# Mutating an antibody Fv against an archaeal MJ1316 domain

The binder covers several β-strands, their neighbouring loops and an arginine-bearing stretch of helix on the archaeal MJ1316 RNA cyclic group end recognition domain-containing protein. This surface offers hydrophobic side chains, charged groups and exposed backbone.

Target: MVYPREVLNKFKWTDGESLDDATIWYIHRGSPGDIMAISGRRIKNLGPGFFEVDDATIPYHRILRIEYRGEVVFDKEVESARQEKDSTTQQ

Starting Fv: VH: EVQLVQSGAEVKKPGSSVKVSCKASGGTISNYAVSWVRQAPGQGLEWMGGIIPSGDVTNYAQKFQGRVTITADESTSTAYMELSSLRSEDTAVYYCARGKFDGGSLGIPFDSWGQGTLVTVSS VL: NFMLTQPHSVSESPGKTVTISCTRSSGSIGSYGVYWYQQRPGSAPTTVIYRNDKRPSGVPDRFSGSIDSSSNSASLTISGLKTEDEADYYCQSYGRTSGGQVFGGGTKLTVL

Predicted structure:
């Protein structure tokens, strides 16, 4: 199981990686389509259950997708489908 | 409804740069994606890149990485695409298109297109 | 990355029905949404179908979209063809790769 908090912390704390190279999509009521996308450099803090952007506090479970250096590294819909496949004994 | 009005046609020499503007009227570009799509004569549509101004997000197609710069000015509701090191193969109509996230698939369908800007690159 | 393959051209008579296919080379066709654009000669594209089968306001209901998971393809169907439907049609979809918006090669519809 892949968690967005672990992905973002990996980029922040691993030598050679940078949160600045990430893009985060999350649920945001009031935006067109109720989704916001931000550059990882806009993240001020990675808290235990939330991350901070500008003056807002966003729970990690609102994250729908994370892209990093041109690759999708987290996608909530794809991850959910992957877990369903992995939990069934299909060949 | 939002209307996207692009800057006029340009004729450029190889090796130069072009900057095309796309102004939204009757709406905003804040919290929307603005994409740039080009179409060479007799050819199909090709996505070049896009910007989400309010999130400080830009993405470029790999083919154009290093040559394209997409920017926006939210105060004037205007997006810009600059393509450098122009070659004859860059002769095309350049379109801007605005879209919002498709919540079901996280896609960005285009709900409005600019009229297109012909850029001709010739020796 | 993936490709979307469309027939180069299709033709049909006024009043009849035409179907334009869009086959995805990798990844499930339905997972990322399929979008269809109409481009008349000399004009910018306009959206005729979004998210597989939905019509924007102002698009006639004779335009419809569908997905076939078994062939990994999408289809744009135009019934009651009119001469004004003569245009190029493009499908579009997305994938896991960042910046990975992909258009099909386009289909020229001729209304005889």
């Amino acid at each position: 199981m892949v968690y967005p908090r672990e992905v973002l912390n990996k980029f922040k704390w691993t030598d050679g990686e940078s949160l600045d190279d990430a893009t985060i999509w999350y649920i945001h009521r009031g935006s067109p389509g109720d989704i916001m996308a931000i550059s990882g450099r806009r993240i001020k803090n990675l808290g235990p259950g939330f991350f901070e952007v500008d003056d807002a506090t966003i729970p990690y479970h609102r994250i729908l997708r994370i892209e990093y250096r041109g690759e999708v590294v987290f996608d909530k819909e794809v991850e959910s489908a992957r877990q369903e496949k992995d939990s069934t004994t299909q060949q | 409804e939002v209307q996207l009005v692009q800057s006029g046609a340009e004729v450029k020499k190889p090796g130069s740069s072009v900057k095309v503007s796309c102004k939204a009227s009757g709406g905003t570009i804040s919290n929307y994606a603005v994409s740039w799509v080009r179409q060479a004569p007799g050819q199909g549509l090709e996505w070049m890149g896009g910007i989400i101004p309010s999130g400080d997000v830009t993405n470029y197609a790999q083919k154009f990485q290093g040559r394209v710069t997409i920017t926006a000015d939210e105060s004037t509701s205007t997006a810009y695409m600059e393509l450098s090191s122009l070659r004859s193969e860059d002769t095309a109509v350049y379109y801007c298109a605005r879209g919002k996230f498709d919540g079901g698939s996280l896609g960005i369908p285009f709900d409005s297109w600019g009229q297109g800007t012909l850029v001709t690159v010739s020796s | 990355n993936f490709m979307l393959t469309q027939p180069h051209s299709v033709s049909e008579s006024p009043g009849k029905t035409v179907t334009i296919s869009c086959t995805r080379s990798s990844g499930s066709i339905g997972s990322y949404g399929v979008y269809w654009y109409q481009q008349r000669p000399g004009s910018a594209p306009t959206t005729v179908i979004y998210r597989n089968d939905k019509r924007p306001s102002g698009v006639p209901d004779r335009f419809s979209g569908s997905i076939d998971s078994s062939s990994n393809s999408a289809s744009l169907t135009i019934s009651g063809l009119k001469t004004e439907d003569e245009a190029d049609y493009y499908c579009q979809s997305y994938g896991r790769t960042s910046g990975g918006q992909v258009f099909g090669g386009g289909t020229k519809l001729t209304v005889l």

H: and L: mark the binder's heavy and light chains, each numbered sequentially; target residues have no prefix. Initially, CDR-H1 rests on P32, CDR-H2 meets the stretch from A37 to R42, CDR-H3 packs around I35, and CDR-L3 reaches E67, G70 and V72. All structures and binding outcomes here are computed, not measured.

## H:L106->I + L:R96->N

Under these mutations, predicted affinity goes down. H:L106 originally packs against I35, L64 and R65, while L:R96 hydrogen-bonds to the V72 backbone. The variant has no reliable pose, so the loss cannot be traced to either site.

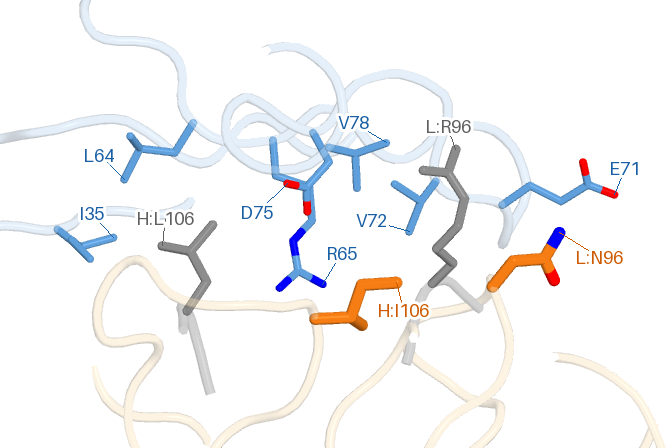
H:L106->I and L:R96->N, with old side chains gray, new ones orange, and target I35, L64, R65, V72 and neighbours blue. The close-ups each come from a single predicted structure, whose polar contacts are dashed; the description keeps to bonds found in a majority of the models.

## H:S54->T + L:S98->A

With this pair applied, binding is predicted to weaken. H:S54 makes a backbone hydrogen bond to R42, and L:S98 bonds to E67 and the G70 backbone. Losing the light-chain hydroxyl may matter, but the mutations are not separated and the new placement is uncertain.

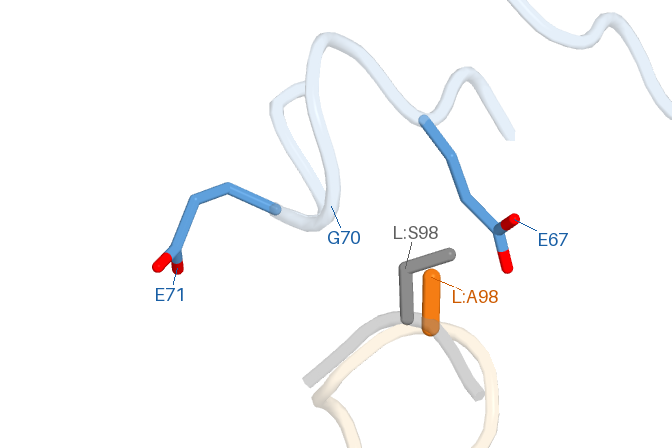
L:S98->A beside target E67, G70 and E71.

## H:N31->V + H:V57->I

This variant underperforms the starting design in the prediction. H:N31 lies against P32, and H:V57 against T23, A37 and I38. Both replacements are more hydrophobic, but no dependable model shows why they fare worse together.

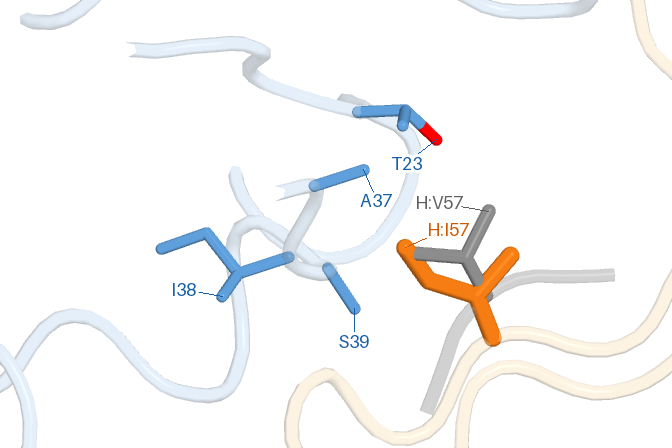
H:V57->I beside target T23, A37, I38 and S39.

## H:S30->Y + H:G55->W

These mutations yield a looser predicted binder, with no trustworthy pose. H:S30 only grazes P32, whereas H:G55 pairs backbone to backbone with S39. A bulky indole could obstruct that close approach, though the tyrosine may also contribute.

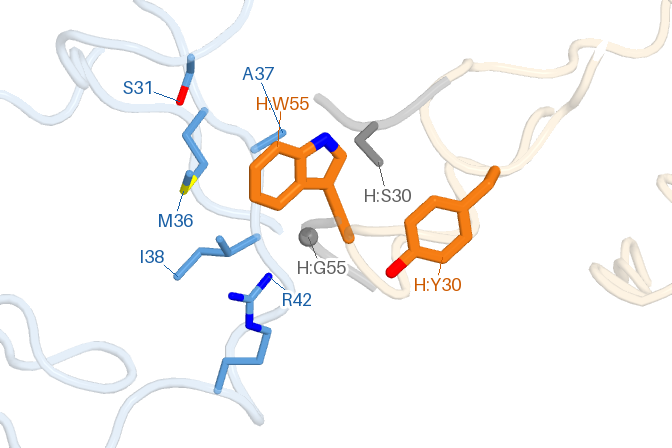
H:S30->Y and H:G55->W with target S31, M36, A37, I38 and R42.

## H:F101->I

Under this mutation, predicted affinity rises sharply. The CDR-H3 phenylalanine contacts W25, I35 and A37; isoleucine sits against I35 and M36. A smaller, branched hydrophobe plausibly fits this strand better than a flat ring. The variant becomes the working design.

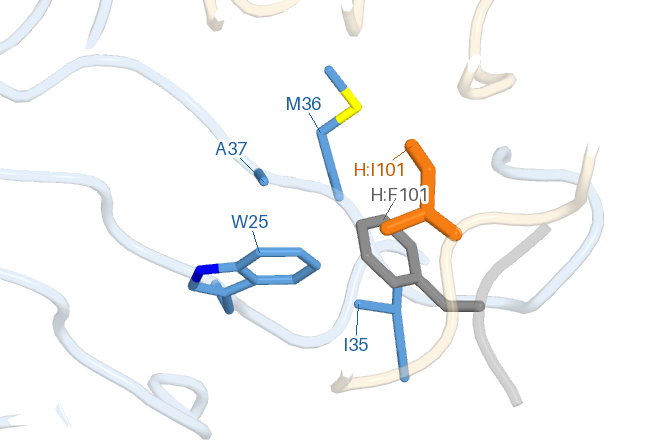
H:F101->I among target W25, I35, M36 and A37.

## H:G55->Y

With tyrosine here, modelled binding is greatly reduced, and the Fv cannot be placed with confidence. This single mutation suggests that backbone pairing with S39 depends on glycine's small size or conformational freedom.

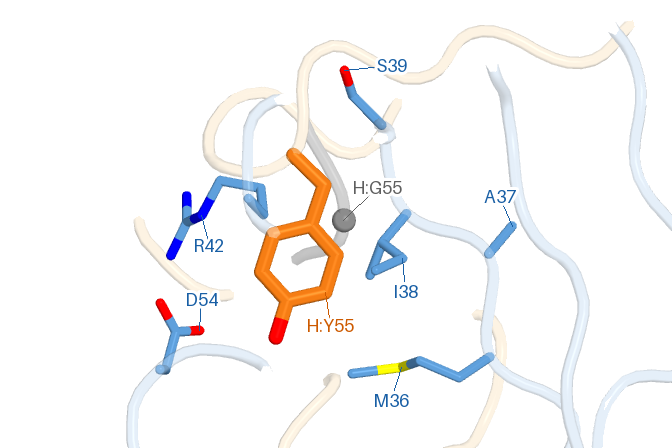
H:G55->Y near target M36, A37, I38, S39 and R42.

## H:Y32->L + H:V57->W

This pair roughly matches the working design in predicted binding. H:L32 gives up the tyrosine's contact with P32. H:W57 keeps T23, trades I38 for W25 and E67, and hydrogen-bonds to E67.

The pose shifts: H:I52 and H:S54 engage A37, and H:S54 takes over the S39 backbone bond from H:G55, while H:N31 leaves S31 and H:K100 leaves P32. Gains and losses appear to cancel, and neither mutation is kept.

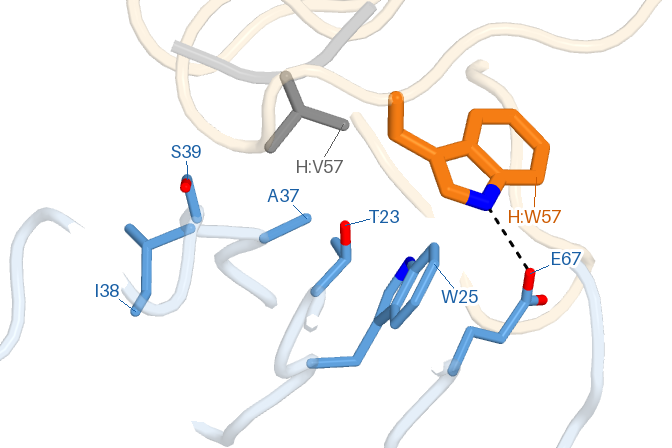
H:V57->W with target T23, W25, A37, I38, S39 and E67.

## H:K100->Y + H:D102->E

Together these yield a tighter predicted binder. H:Y100 extends the lysine's P32 contact to G33, while H:E102, like the aspartate, only brushes I35. Nearby, H:I101 gains A37, and H:L106 gains W25 and I35.

Aromatic rings stack well on proline and exposed glycine backbone, which offers a possible explanation, although neither mutation is tested alone. Both enter the working design.

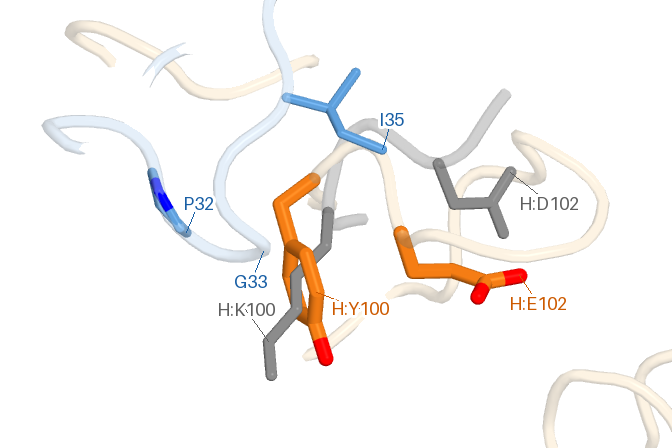
H:K100->Y and H:D102->E beside target P32, G33 and I35.

## L:T97->N

Under this mutation, computed affinity holds about steady. The residue stays peripheral, skimming E67 and G70 instead of G70 and E71. L:R96 gains a salt bridge to D75 and L:S98 a hydrogen bond to E67, but exposed polar contacts compete with water and may add little. Threonine stays.

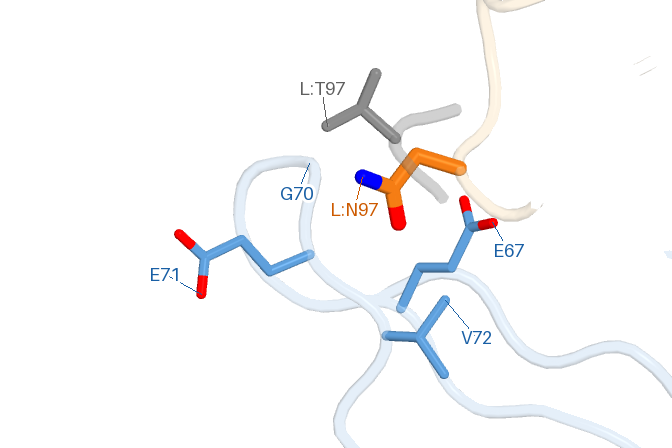
L:T97->N near target E67, G70, E71 and V72.

## H:S54->G + L:T97->S

With both side chains trimmed, predicted binding is enhanced. H:G54 preserves the backbone hydrogen bond to R42, and L:S97 remains marginal, near E67 and G70. The contacts do not explain the gain; glycine might ease the CDR-H2 turn, but its effect is not isolated. Both mutations are carried forward.

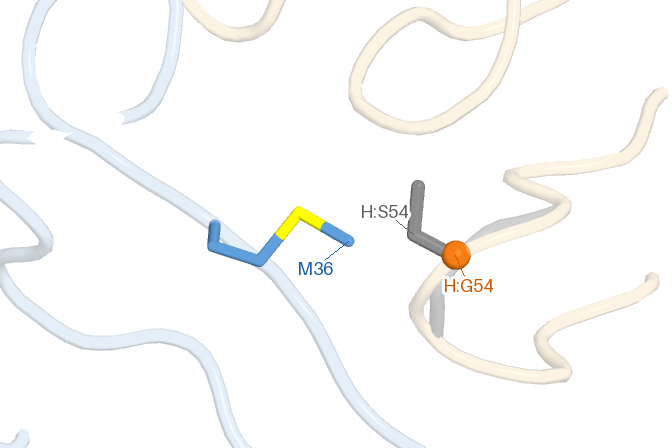
H:S54->G beside target M36.

## H:G55->E + L:S98->Y

This variant falls far below the working design in predicted binding. H:E55 retains the S39 backbone bond, adds packing against M36 and I38, and forms a salt bridge with R42. L:S98, by now only lightly touching W25 and E67, becomes a tyrosine with no stable contact.

The added contacts fail to account for the outcome. Backbone strain, the cost of desolvating glutamate, or a poorly accommodated tyrosine could outweigh them.

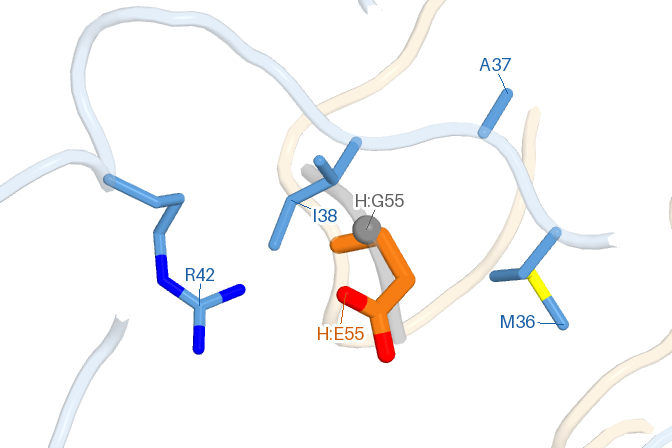
H:G55->E with target M36, A37, I38 and R42.

## H:G55->E + H:S105->Y

This combination yields a much looser predicted binder, without a dependable pose. Beforehand, H:G55 bonds to S39 and H:S105 scarcely reaches R65. Glutamate now features in two large losses with different partners, casting suspicion on it without clearing either tyrosine.

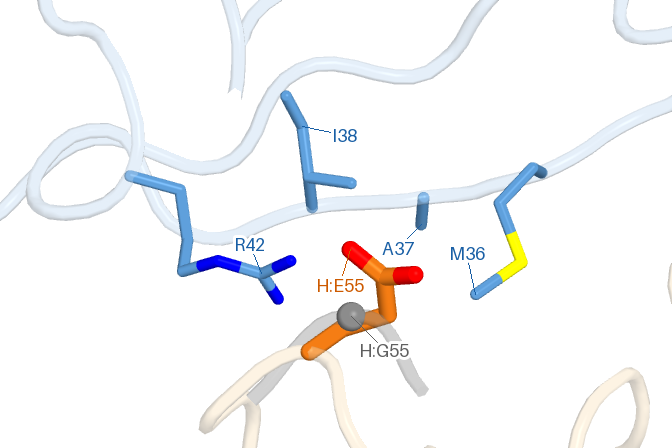
H:G55->E overlaid on the working design's pose, beside target M36, A37, I38 and R42.

## H:F110->Y

Under this mutation, expected affinity drops. Neither ring contacts the target consistently, yet H:V57 loses A37, H:Y100 loses G33 and H:L106 loses I35, while L:R96 gains a backbone hydrogen bond to R65. The added hydroxyl may act indirectly by disturbing the base of CDR-H3.

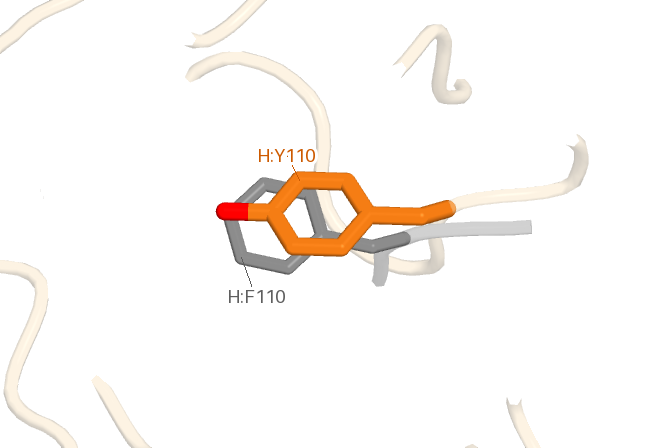
H:F110->Y, with no target residue close enough to draw.

## H:Y32->L + H:Y100->P

With both tyrosines replaced, predicted binding is much weaker. The new residues still touch P32, but H:P100 misses G33. Elsewhere, H:V57 loses A37, H:I101 loses W25 and H:L106 loses I35. Reduced aromatic surface and proline's constraint on CDR-H3 are both plausible causes.

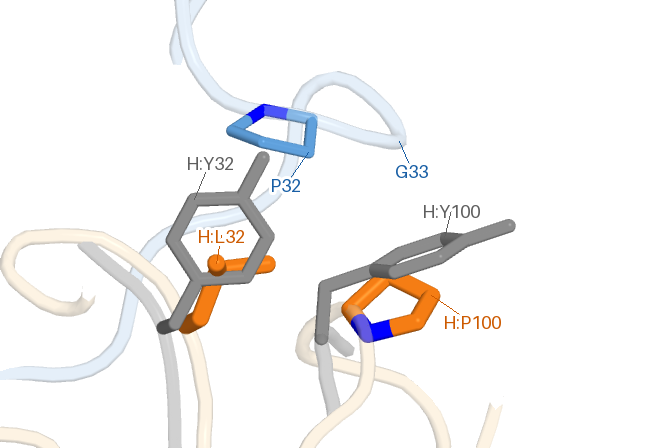
H:Y32->L and H:Y100->P beside target P32 and G33.

## H:G55->Y, alongside H:G54

In this background too, tyrosine badly underperforms the working design in predicted binding. The pose with H:G55 bonded to S39 gives way to an uncertain placement. A neighbouring glycine apparently does not help accommodate the ring.

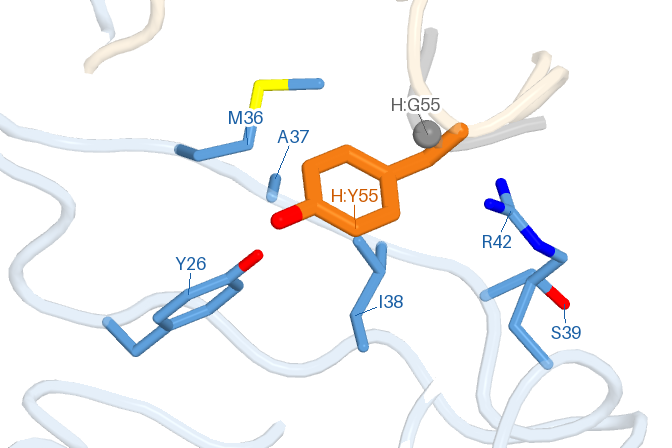
H:G55->Y overlaid on the working design's pose, near target Y26, M36, A37, I38, S39 and R42.

## The resulting design

The best design carries H:S54->G + H:K100->Y + H:F101->I + H:D102->E + L:T97->S. It is predicted to bind far better than the starting Fv, with a confidently modelled interface.

Final Fv: VH: EVQLVQSGAEVKKPGSSVKVSCKASGGTISNYAVSWVRQAPGQGLEWMGGIIPGGDVTNYAQKFQGRVTITADESTSTAYMELSSLRSEDTAVYYCARGYIEGGSLGIPFDSWGQGTLVTVSS VL: NFMLTQPHSVSESPGKTVTISCTRSSGSIGSYGVYWYQQRPGSAPTTVIYRNDKRPSGVPDRFSGSIDSSSNSASLTISGLKTEDEADYYCQSYGRSSGGQVFGGGTKLTVL

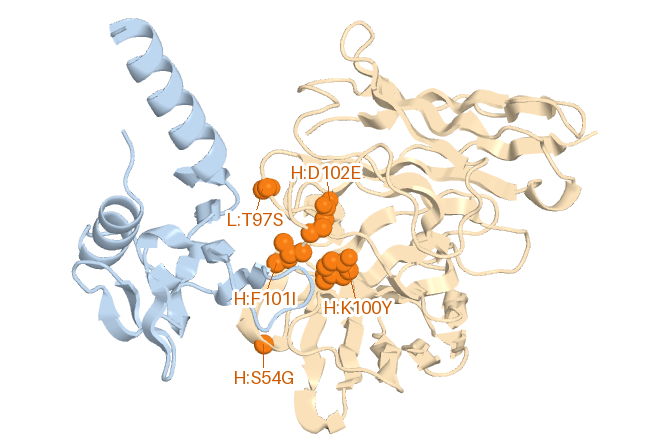
The whole final complex, with the target pale blue, the binder pale orange and mutated side chains as orange spheres.

## What the predictions favor

On the target's hydrophobic strands, the predictions favor aliphatic side chains. The clearest case is isoleucine at H:101, which finally contacts W25, I35, M36 and A37. H:L106 covers I35, L64 and R65, and H:V57 covers T23, A37 and I38. At the P32 loop, they favor aromatic rings at H:32 and H:100, although that evidence comes from paired mutations.

In CDR-H2, they favor glycines at H:54 and H:55, whose backbones bond to R42 and S39, beside an acidic H:D56 paired with R41. In CDR-L3, the best design keeps small polar residues at L:97 and L:98.

The changes to avoid are replacing H:G55, most clearly with tyrosine, adding a hydroxyl to H:F110, and exchanging the tyrosines at P32 for leucine and proline. An extra salt bridge is no assurance of better predicted binding.